# Mutations at the interface between an antibody Fv and a Microviridae nonstructural protein

The target was a nonstructural protein from Microviridae sp.: MVLNAYSIYDVKAANYRTPFFCSTNGMATRMFSDLAADQQSIVFKHPDDFKLYFIGTFDDYSGELDRVNVPEFLATASDFMAKA

The starting antibody Fv, numbered sequentially along each chain, was: VH: EVQLVESGGGLVQPGGSLRLSCATSGFTLSKYAMSWVRQPPGKALEWLGFIQSEAQRDTTEYSASVKGRFSISRDNSQSILYLQMNTLRAEDSATYYCARLNKNNDEALYWGQGTSVTVSS VL: DIVMTQSPSSLAVSAGEKVTMSCKSSQSLSGSGYKINWLAWYQQKPGQSPKLLIYWASKRHSGVPDRFTGSGSGTDFTLTINGVQAEDLAVYYCKQSFDGHTFGGGTKLELK

Folding the sequences together gives this model.
Amino acid sequence: MVLNAYSIYDVKAANYRTPFFCSTNGMATRMFSDLAADQQSIVFKHPDDFKLYFIGTFDDYSGELDRVNVPEFLATASDFMAKA
Amino acid sequence: EVQLVESGGGLVQPGGSLRLSCATSGFTLSKYAMSWVRQPPGKALEWLGFIQSEAQRDTTEYSASVKGRFSISRDNSQSILYLQMNTLRAEDSATYYCARLNKNNDEALYWGQGTSVTVSS
Amino acid sequence: DIVMTQSPSSLAVSAGEKVTMSCKSSQSLSGSGYKINWLAWYQQKPGQSPKLLIYWASKRHSGVPDRFTGSGSGTDFTLTINGVQAEDLAVYYCKQSFDGHTFGGGTKLELK
């Protein structure tokens, strides 16, 4: 089974957080939006600083992890916030 | 300009097979998730399934109504999306649309004009 | 499986009137503590393919006129057209994308 790999880029730390896996972009975006809505998360506190990327795939049969050459931008956490 | 043009519809007998084509232009097909949606005459839209981008290994999913009978594939070099329909039934009679999905919410942003399939003896 | 129910099945109004139509889901379309609802609205004019109007329950897609407003949360959603115009003659479908993809039965808008 092939899973899509995603990561959240922290603009201020200039790094990618530990990857997570979902079956589709929509599911990954939903998970990221849930994190952006969690008042305890750093993503909620600094939503302009966190960006969701698709970064590759993982095949759980072979153990093969393949990266894309360039991470594909999907959303910024502030995209899910209500206007003040 | 993004364009999607379906073809290959027609009259087919129950139990038969048909392959629909969706010619795409104005974007790189391999980089997008694509879907098929159908609409029986005078009835609601029905989501059939999707195929993910080439970077996502062309992974497919199908609705329960067509799983095992229909398959989605594409030829990225020719920019054509396919719907292979096997073991057709009268309830498969509909207009069939291809659509390009938005990358972050999976909503169907661009649609073709549709091709008509009639399953009848 | 999430069932989507739209009402009314049809309605007729005069140009310039305000119209509301309902979409109800059998399950909540939002996560715990989450404000985004995975509900979209599509417009299908006679003889045409569908067109995305609203996603995430209330976000207008680029180019959609301001008279179209999506609202609601959880299981109850509303599409409002404030000042209906002749070109709004269409069937309107809601669609959930929380678990799989499911369209509602549609609401047909007719002009008097």
């Amino acid at each position: 089974m092939v899973l899509n790999a995603y990561s959240i880029y922290d603009v201020k730390a200039a790094n990618y957080r530990t990857p997570f896996f979902c079956s589709t972009n929509g599911m990954a975006t939903r998970m990221f939006s849930d994190l952006a809505a969690d008042q305890q998360s750093i993503v909620f506190k600094h939503p302009d600083d966190f960006k969701l990327y698709f970064i590759g795939t993982f095949d759980d049969y072979s153990g093969e992890l393949d990266r894309v050459n360039v991470p594909e931008f999907l959303a910024t956490a502030s995209d899910f916030m209500a206007k003040a | 300009e993004v364009q999607l043009v379906e073809s290959g519809g027609g009259l087919v007998q129950p139990g038969g097979s048909l392959r629909l084509s969706c010619a795409t232009s104005g974007f790189t097909l391999s980089k997008y998730a694509m879907s098929w949606v159908r609409q029986p005459p005078g009835k609601a839209l029905e989501w059939l399934g999707f195929i993910q981008s080439e970077a996502q290994r062309d992974t497919t999913e199908y609705s329960a109504s067509v799983k095992g009978r229909f398959s989605i594939s594409r030829d990225n070099s020719q920019s054509i999306l396919y719907l292979q329909m096997n073991t057709l039934r009268a309830e498969d009679s509909a207009t069939y649309y291809c659509a390009r999905l938005n990358k972050n919410n999976d909503e169907a942003l661009y649609w073709g004009q549709g091709t008509s399939v009639t399953v009848s003896s | 499986d999430i069932v989507m129910t739209q009402s009314p099945s049809s309605l007729a109004v005069s140009a310039g009137e305000k119209v509301t139509m309902s979409c109800k889901s059998s399950q909540s379309l939002s996560g715990s503590g989450y404000k985004i609802n995975w509900l979209a609205w599509y417009q299908q004019k006679p003889g045409q393919s569908p067109k995305l109007l609203i996603y995430w329950a209330s976000k207008r897609h680029s180019g959609v006129p301001d008279r179209f407003t999506g609202s609601g949360s959880g299981t109850d959603f509303t599409l409002t057209i404030n000042g209906v115009q002749a070109e709004d003659l269409a069937v309107y479908y809601c669609k959930q994308s929380f678990d799989g993809h499911t369209f509602g039965g549609g609401t047909k808008l007719e002009l008097k």

All structures and binding effects, however plausible, were computed rather than measured.

## Heavy-chain loops at the target's acidic strand residues

The first variant combined heavy-chain Lys103Thr with light-chain Gly33Phe, and modelled binding dropped. In CDR-H3, Lys103 had lain against target Glu72 and formed a salt bridge with it. Threonine, short and uncharged, kept only the backbone hydrogen bond to target Asn25, while the new phenylalanine found no stable partner. The lost charge pair was a likely cause, although the two mutations were not separated.

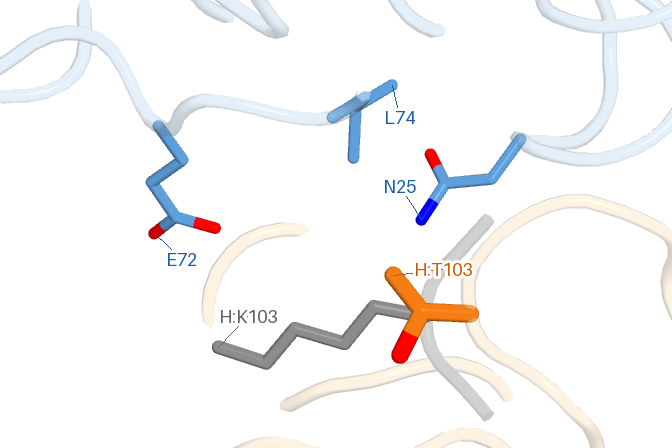
Heavy-chain Lys103Thr, with the old side chain in gray, the new one in orange, and target Asn25, Glu72 and Leu74 in blue. The close-ups each come from a single predicted structure, whose polar contacts are dashed; the text goes by what most predictions agree on, which may be fewer bonds.

For the heavy-chain Arg57Lys variant, predicted binding strength grew. Lysine preserved this CDR-H2 position's contacts with target Val2 and Thr57 and its salt bridge to target Asp66. It gave up a hydrogen bond to the threonine but packed against the aspartate, suggesting that the smaller cation fitted better. This variant became the incumbent.

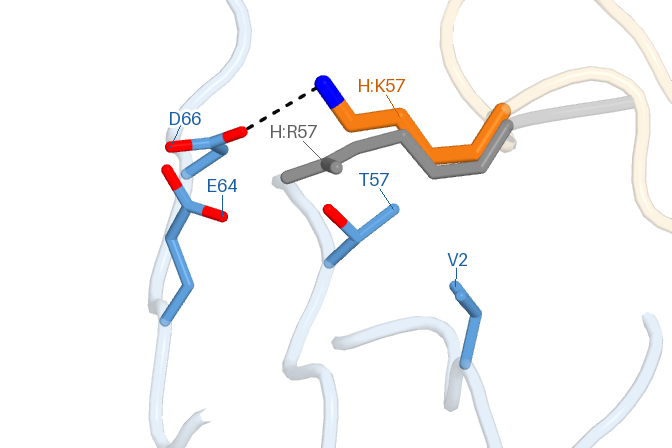
Heavy-chain Arg57Lys beside target Val2, Thr57, Glu64 and Asp66.

## Light-chain loops and CDR-H3 along the target's helices

The light-chain Gly31Ser variant was predicted to bind about as well as the incumbent. Glycine in CDR-L1 had only grazed target Asp34, whereas serine formed a hydrogen bond to it. That bond may have done little more than replace bonds to water, and the variant was not retained.

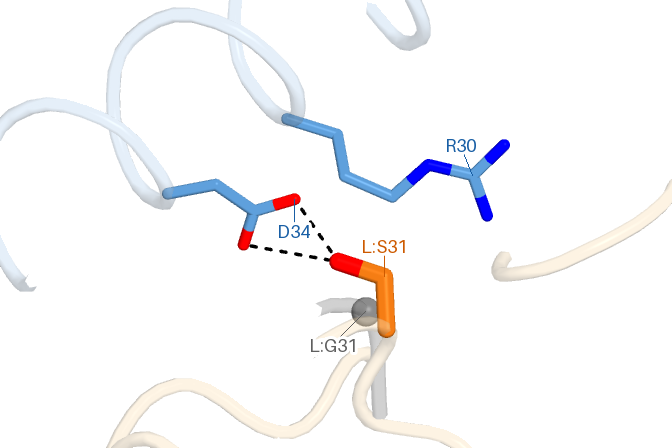
Light-chain Gly31Ser near target Arg30 and Asp34.

There was reason to expect that light-chain Gly31Ser/Ile36Leu made binding stronger. Serine again bonded to target Asp34, and leucine kept isoleucine's contact with target Phe80 while also reaching target Ser33. Elsewhere, heavy-chain Asn104 met target Thr29, light-chain Lys35 met target Asp34, and light-chain Lys59 hydrogen-bonded to the backbone of target Asp79. Since serine alone had been neutral, leucine's different branching probably made the difference, alone or in concert with it. Both mutations were carried forward.

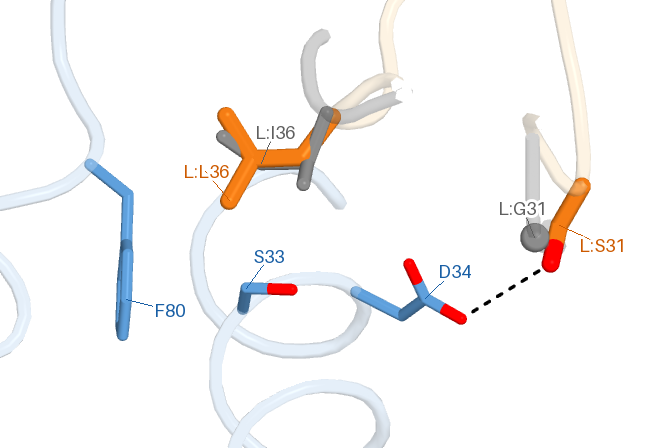
Light-chain Gly31Ser/Ile36Leu with target Ser33, Asp34 and Phe80.

The computed verdict on light-chain Phe98Leu was that binding worsened. In CDR-L3, phenylalanine had rested against target Arg30 and hydrogen-bonded to it through its own backbone. Leucine remained in contact, but the bond was absent in this model. An aromatic face can interact favorably with arginine, which leucine presumably could not reproduce.

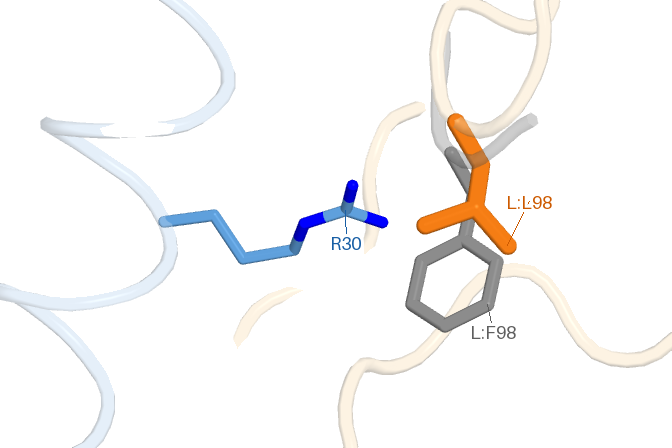
Light-chain Phe98Leu beside target Arg30.

With heavy-chain Asn102Ser/Asp106Leu, the modelled association seemed to improve. In the incumbent, Asp106 had only brushed target Thr24 and Gly26. Leucine settled against that glycine, and heavy-chain Gln52 gained contact with the threonine. Glycine leaves the helix surface exposed, which may suit a nonpolar neighbor better than a carboxylate. Heavy-chain position 102 made no lasting contact in either form, but an indirect contribution remained possible. Both mutations entered the incumbent.

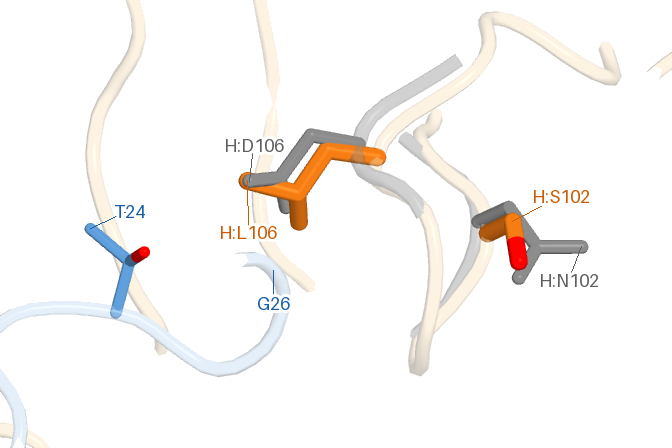
Heavy-chain Asn102Ser/Asp106Leu with target Thr24 and Gly26.

When light-chain Tyr34Lys/Lys35Leu was tried, modelled binding held steady. Leu35 exchanged lysine's contact with target Asp34 for a nonpolar patch of target Ala36, Ala37, Phe80 and Met81, while light-chain position 34 stayed peripheral. Light-chain Ser32 and Gly33 gained hydrogen bonds to target Asp34. However, heavy-chain Phe50 and Gln52 lost their packing against target Thr24, as did heavy-chain Asn104 against target Thr29. Gains and losses apparently cancelled, and the incumbent stood.

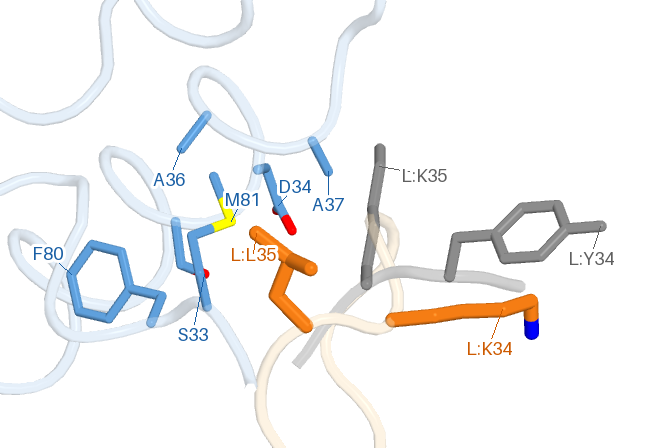
Light-chain Tyr34Lys/Lys35Leu with target Ser33, Asp34, Ala36, Ala37, Phe80 and Met81.

For the heavy-chain Phe50Tyr/Asn104Ser variant, predicted binding strength shrank. Asn104 had spanned target Thr29 and Leu74, touching both and hydrogen-bonding to the leucine's backbone. Serine kept only its own backbone bond to the threonine. Tyrosine touched target Thr24 as phenylalanine had, although heavy-chain Gln52 ceased to do so. Serine's shorter reach offered a plausible explanation, but the tyrosine could have shared responsibility.

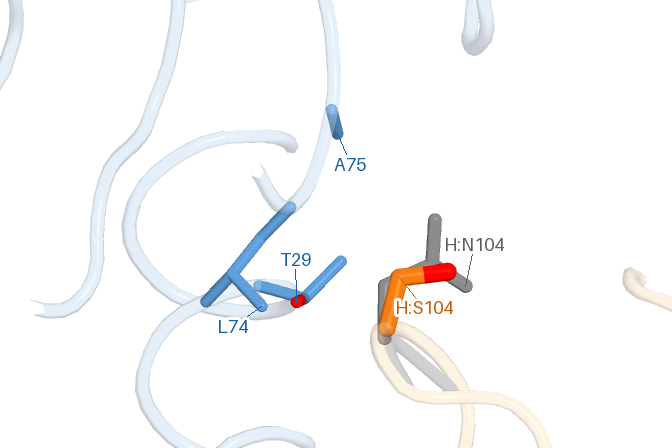
Heavy-chain Asn104Ser near target Thr29, Leu74 and Ala75.

Light-chain Phe98Leu, repeated on the newer incumbent, was again predicted to bind worse. This time leucine retained both the packing and the backbone hydrogen bond with target Arg30. Loss of that bond therefore could not explain both results, which strengthened the inference that the aromatic ring itself mattered.

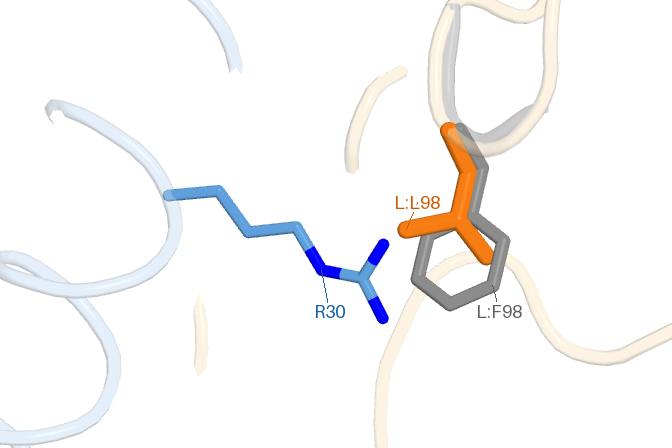
Light-chain Phe98Leu shown with target Arg30.

Heavy-chain Lys103Asn with light-chain Leu36Gln was expected to make binding weaker. Asparagine kept the backbone bond to target Asn25, hydrogen-bonded to the backbone of target Phe73 and touched target Leu74, but forfeited the salt bridge to target Glu72. Glutamine only skimmed target Ser33, Asp34 and Phe80. Either the missing charge or the loss of leucine's nonpolar packing could have been responsible.

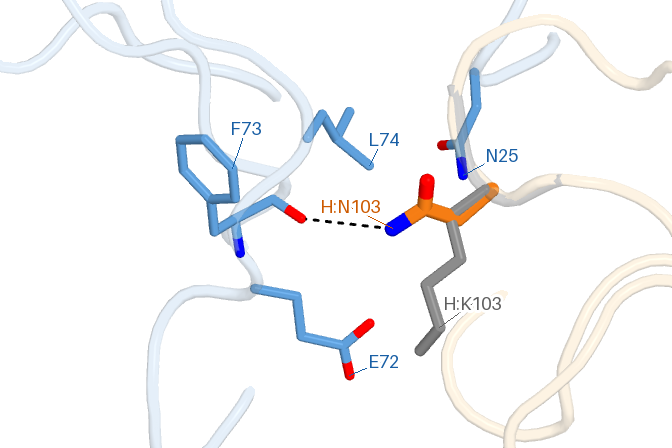
Heavy-chain Lys103Asn with target Asn25, Glu72, Phe73 and Leu74.

For light-chain Leu36Ala alone, the computed verdict was poorer binding. Alanine no longer reached target Phe80 and scarcely met target Ser33. Light-chain Tyr34 gained contact with target Ala37, while light-chain Lys35 lost contact with target Asp34. This single mutation suggested that the site needed enough nonpolar bulk to span the two helical segments.

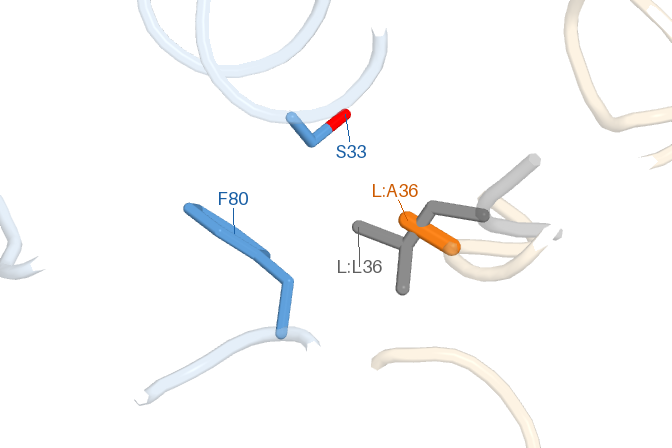
Light-chain Leu36Ala beside target Ser33 and Phe80.

## The heavy-chain face

With heavy-chain Ala33Ser, the modelled association seemed to hold. Neither residue at this CDR-H1 position made a persistent contact with the target, so the added hydroxyl apparently had little to gain or disturb. The incumbent kept its alanine.

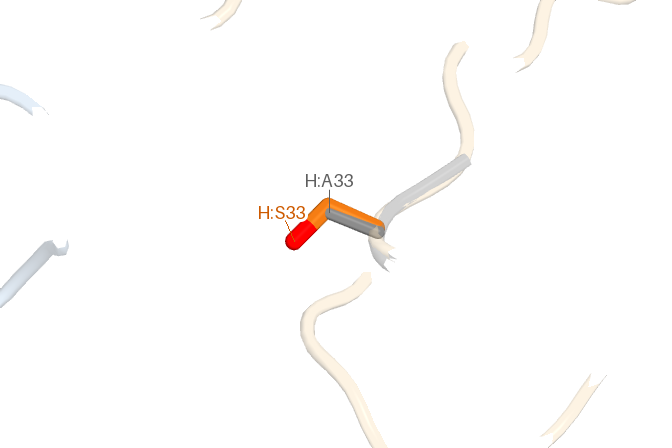
Heavy-chain Ala33Ser, with no target residue close enough to be drawn.

When heavy-chain Gln52Leu/Lys103Tyr was tried, modelled binding fell. Gln52 had hydrogen-bonded to target Asn4 and the backbone of target Ser23 while touching target Thr24. Leucine, lacking polar side-chain atoms, made only glancing contact. Tyrosine replaced the salt bridge to target Glu72 with a hydrogen bond and leaned on target Leu74, and heavy-chain Leu106 shifted from target Gly26 to Thr24. Both mutations removed polar interactions, so either could have been costly.

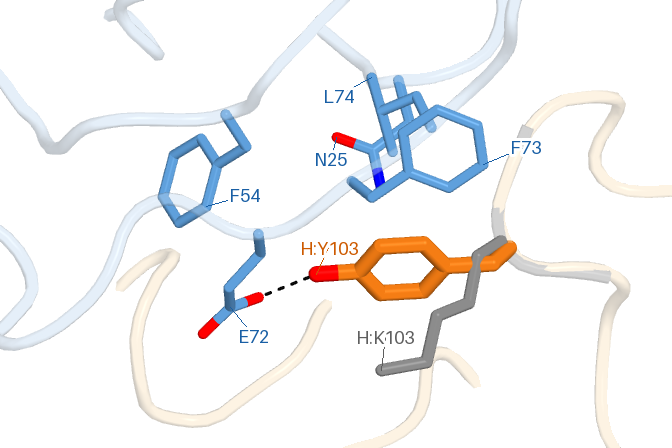
Heavy-chain Lys103Tyr with target Asn25, Phe54, Glu72, Phe73 and Leu74.

## CDR-L1, CDR-H2 and the surrounding loops

For the light-chain Trp38Gln variant, predicted binding strength diminished. Tryptophan had covered target Thr29 and Arg30, whereas glutamine touched only the arginine. Heavy-chain Asn104 also lost its packing against the threonine, suggesting that the broad indole both covered the helix and helped seat CDR-H3.

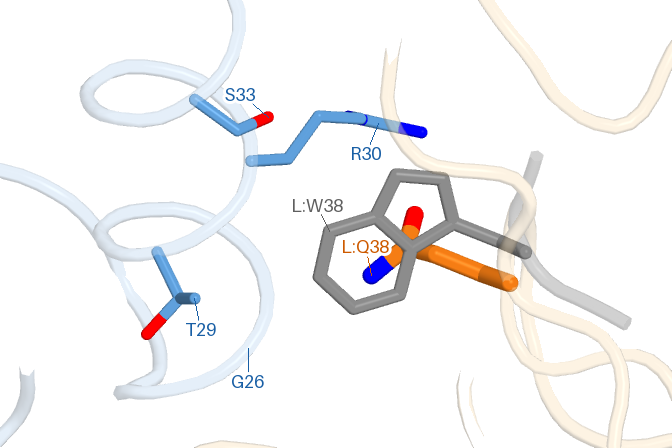
Light-chain Trp38Gln near target Gly26, Thr29, Arg30 and Ser33.

The variant pairing heavy-chain Leu106Asp with light-chain Trp38Phe was predicted to bind far worse. Aspartate replaced leucine's packing against target Gly26 with a hydrogen bond to its backbone. Phenylalanine, like glutamine, reached target Arg30 but not Thr29, and heavy-chain Asn104 again lost its packing there. Light-chain Lys35 parted from target Asp34, and light-chain Phe98 lost its backbone bond to target Arg30. New contacts from light-chain Tyr34 to target Ala37 and Phe80 did not compensate. The large decline may have reflected two neighboring losses on one helix.

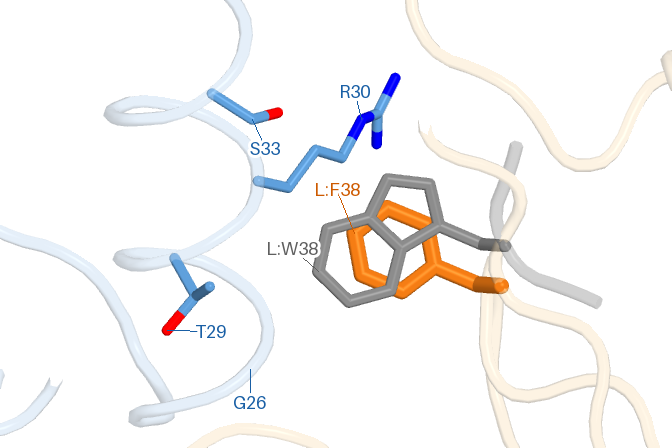
Light-chain Trp38Phe near target Gly26, Thr29, Arg30 and Ser33.

There was reason to expect weaker binding from heavy-chain Gln56Ser with light-chain Lys59Val. Glutamine had lain against target Asn4 and Phe54 and hydrogen-bonded to target Asn25, whereas serine offered only a bond to target Asn4. In CDR-L2, valine lost lysine's bond to the backbone of target Asp79. Although light-chain Tyr34 gained contact with target Ala37, both replacements appeared too short, and their effects were not separated.

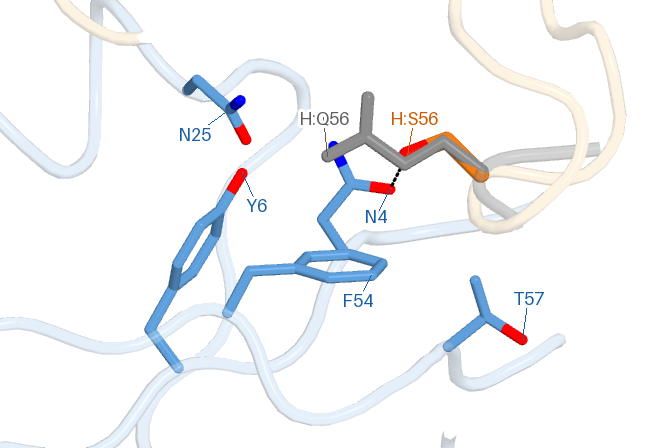
Heavy-chain Gln56Ser with target Asn4, Tyr6, Asn25, Phe54 and Thr57.

The computed verdict on heavy-chain Lys57Gly with light-chain Tyr34Asp was that binding worsened. Glycine abolished the packing against target Val2, Thr57 and Asp66, together with the salt bridge. Aspartate, like the tyrosine it replaced, hardly reached target Ala37. The contacts pointed to the missing lysine, though added negative charge near target Asp34 might also have contributed.

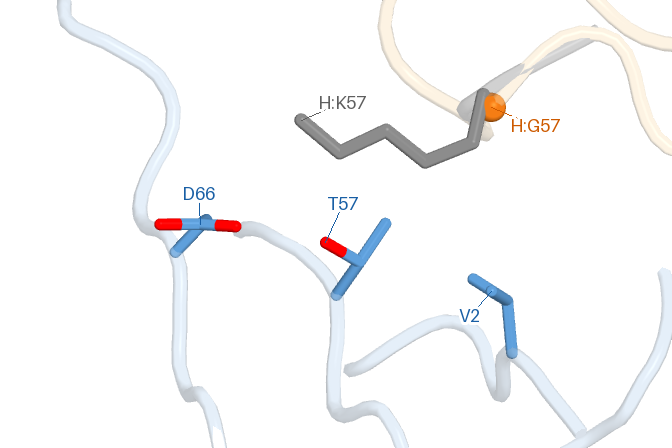
Heavy-chain Lys57Gly beside target Val2, Thr57 and Asp66.

With light-chain Asn37Asp, the modelled association seemed to deteriorate. Neither residue engaged the target steadily, so direct contacts did not explain the result. Light-chain Lys35 and Leu36, however, lost their respective contacts with target Asp34 and Ser33, suggesting that the new charge had disturbed CDR-L1.

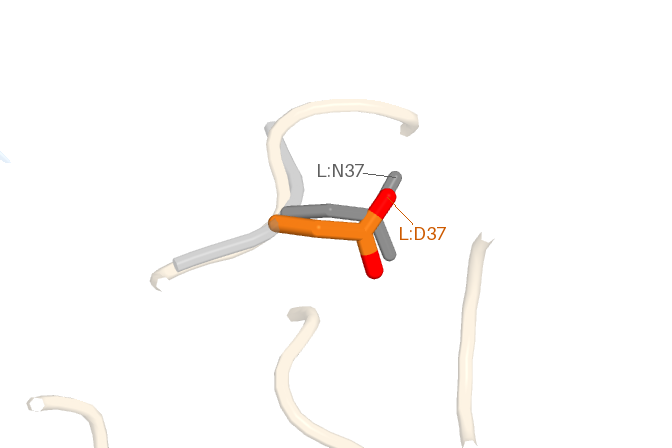
Light-chain Asn37Asp, with no target residue near enough to be shown.

## The interface as a whole

The best design carried heavy-chain Arg57Lys/Asn102Ser/Asp106Leu and light-chain Gly31Ser/Ile36Leu. It was predicted to bind far better than the starting Fv, and its interface was modelled with confidence.

Its sequence was: VH: EVQLVESGGGLVQPGGSLRLSCATSGFTLSKYAMSWVRQPPGKALEWLGFIQSEAQKDTTEYSASVKGRFSISRDNSQSILYLQMNTLRAEDSATYYCARLSKNNLEALYWGQGTSVTVSS VL: DIVMTQSPSSLAVSAGEKVTMSCKSSQSLSSSGYKLNWLAWYQQKPGQSPKLLIYWASKRHSGVPDRFTGSGSGTDFTLTINGVQAEDLAVYYCKQSFDGHTFGGGTKLELK

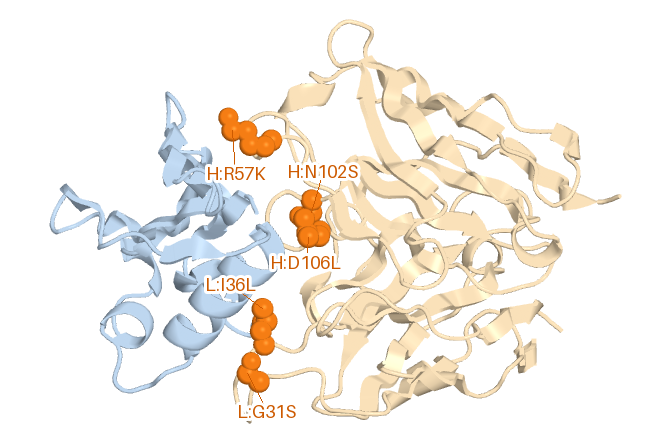
The final complex, with the target in pale blue, the binder in pale orange and the side chains that differ from the start as orange spheres.

Along the target's strands, the predictions favored long, positively charged side chains opposite acidic ones: heavy-chain Lys57 at target Asp66, where lysine outperformed arginine, and heavy-chain Lys103 at target Glu72. They also favored designs that kept the hydrogen-bonding amides of heavy-chain Gln52, Gln56 and Asn104, although these residues and Lys103 were only ever changed alongside another mutation.

Along the helices, the predictions favored nonpolar bulk: light-chain Trp38 over target Thr29 and Arg30, light-chain Phe98 against the same arginine, light-chain Leu36 between target Ser33 and Phe80, and probably heavy-chain Leu106 over target Gly26. They disfavored shrinking these side chains, replacing them with polar ones, or placing aspartate at light-chain position 37. An extra hydrogen bond or hydrophobic patch did not by itself ensure better predicted binding, and the variants that advanced were those that added close packing while preserving the salt bridges and aromatic contacts.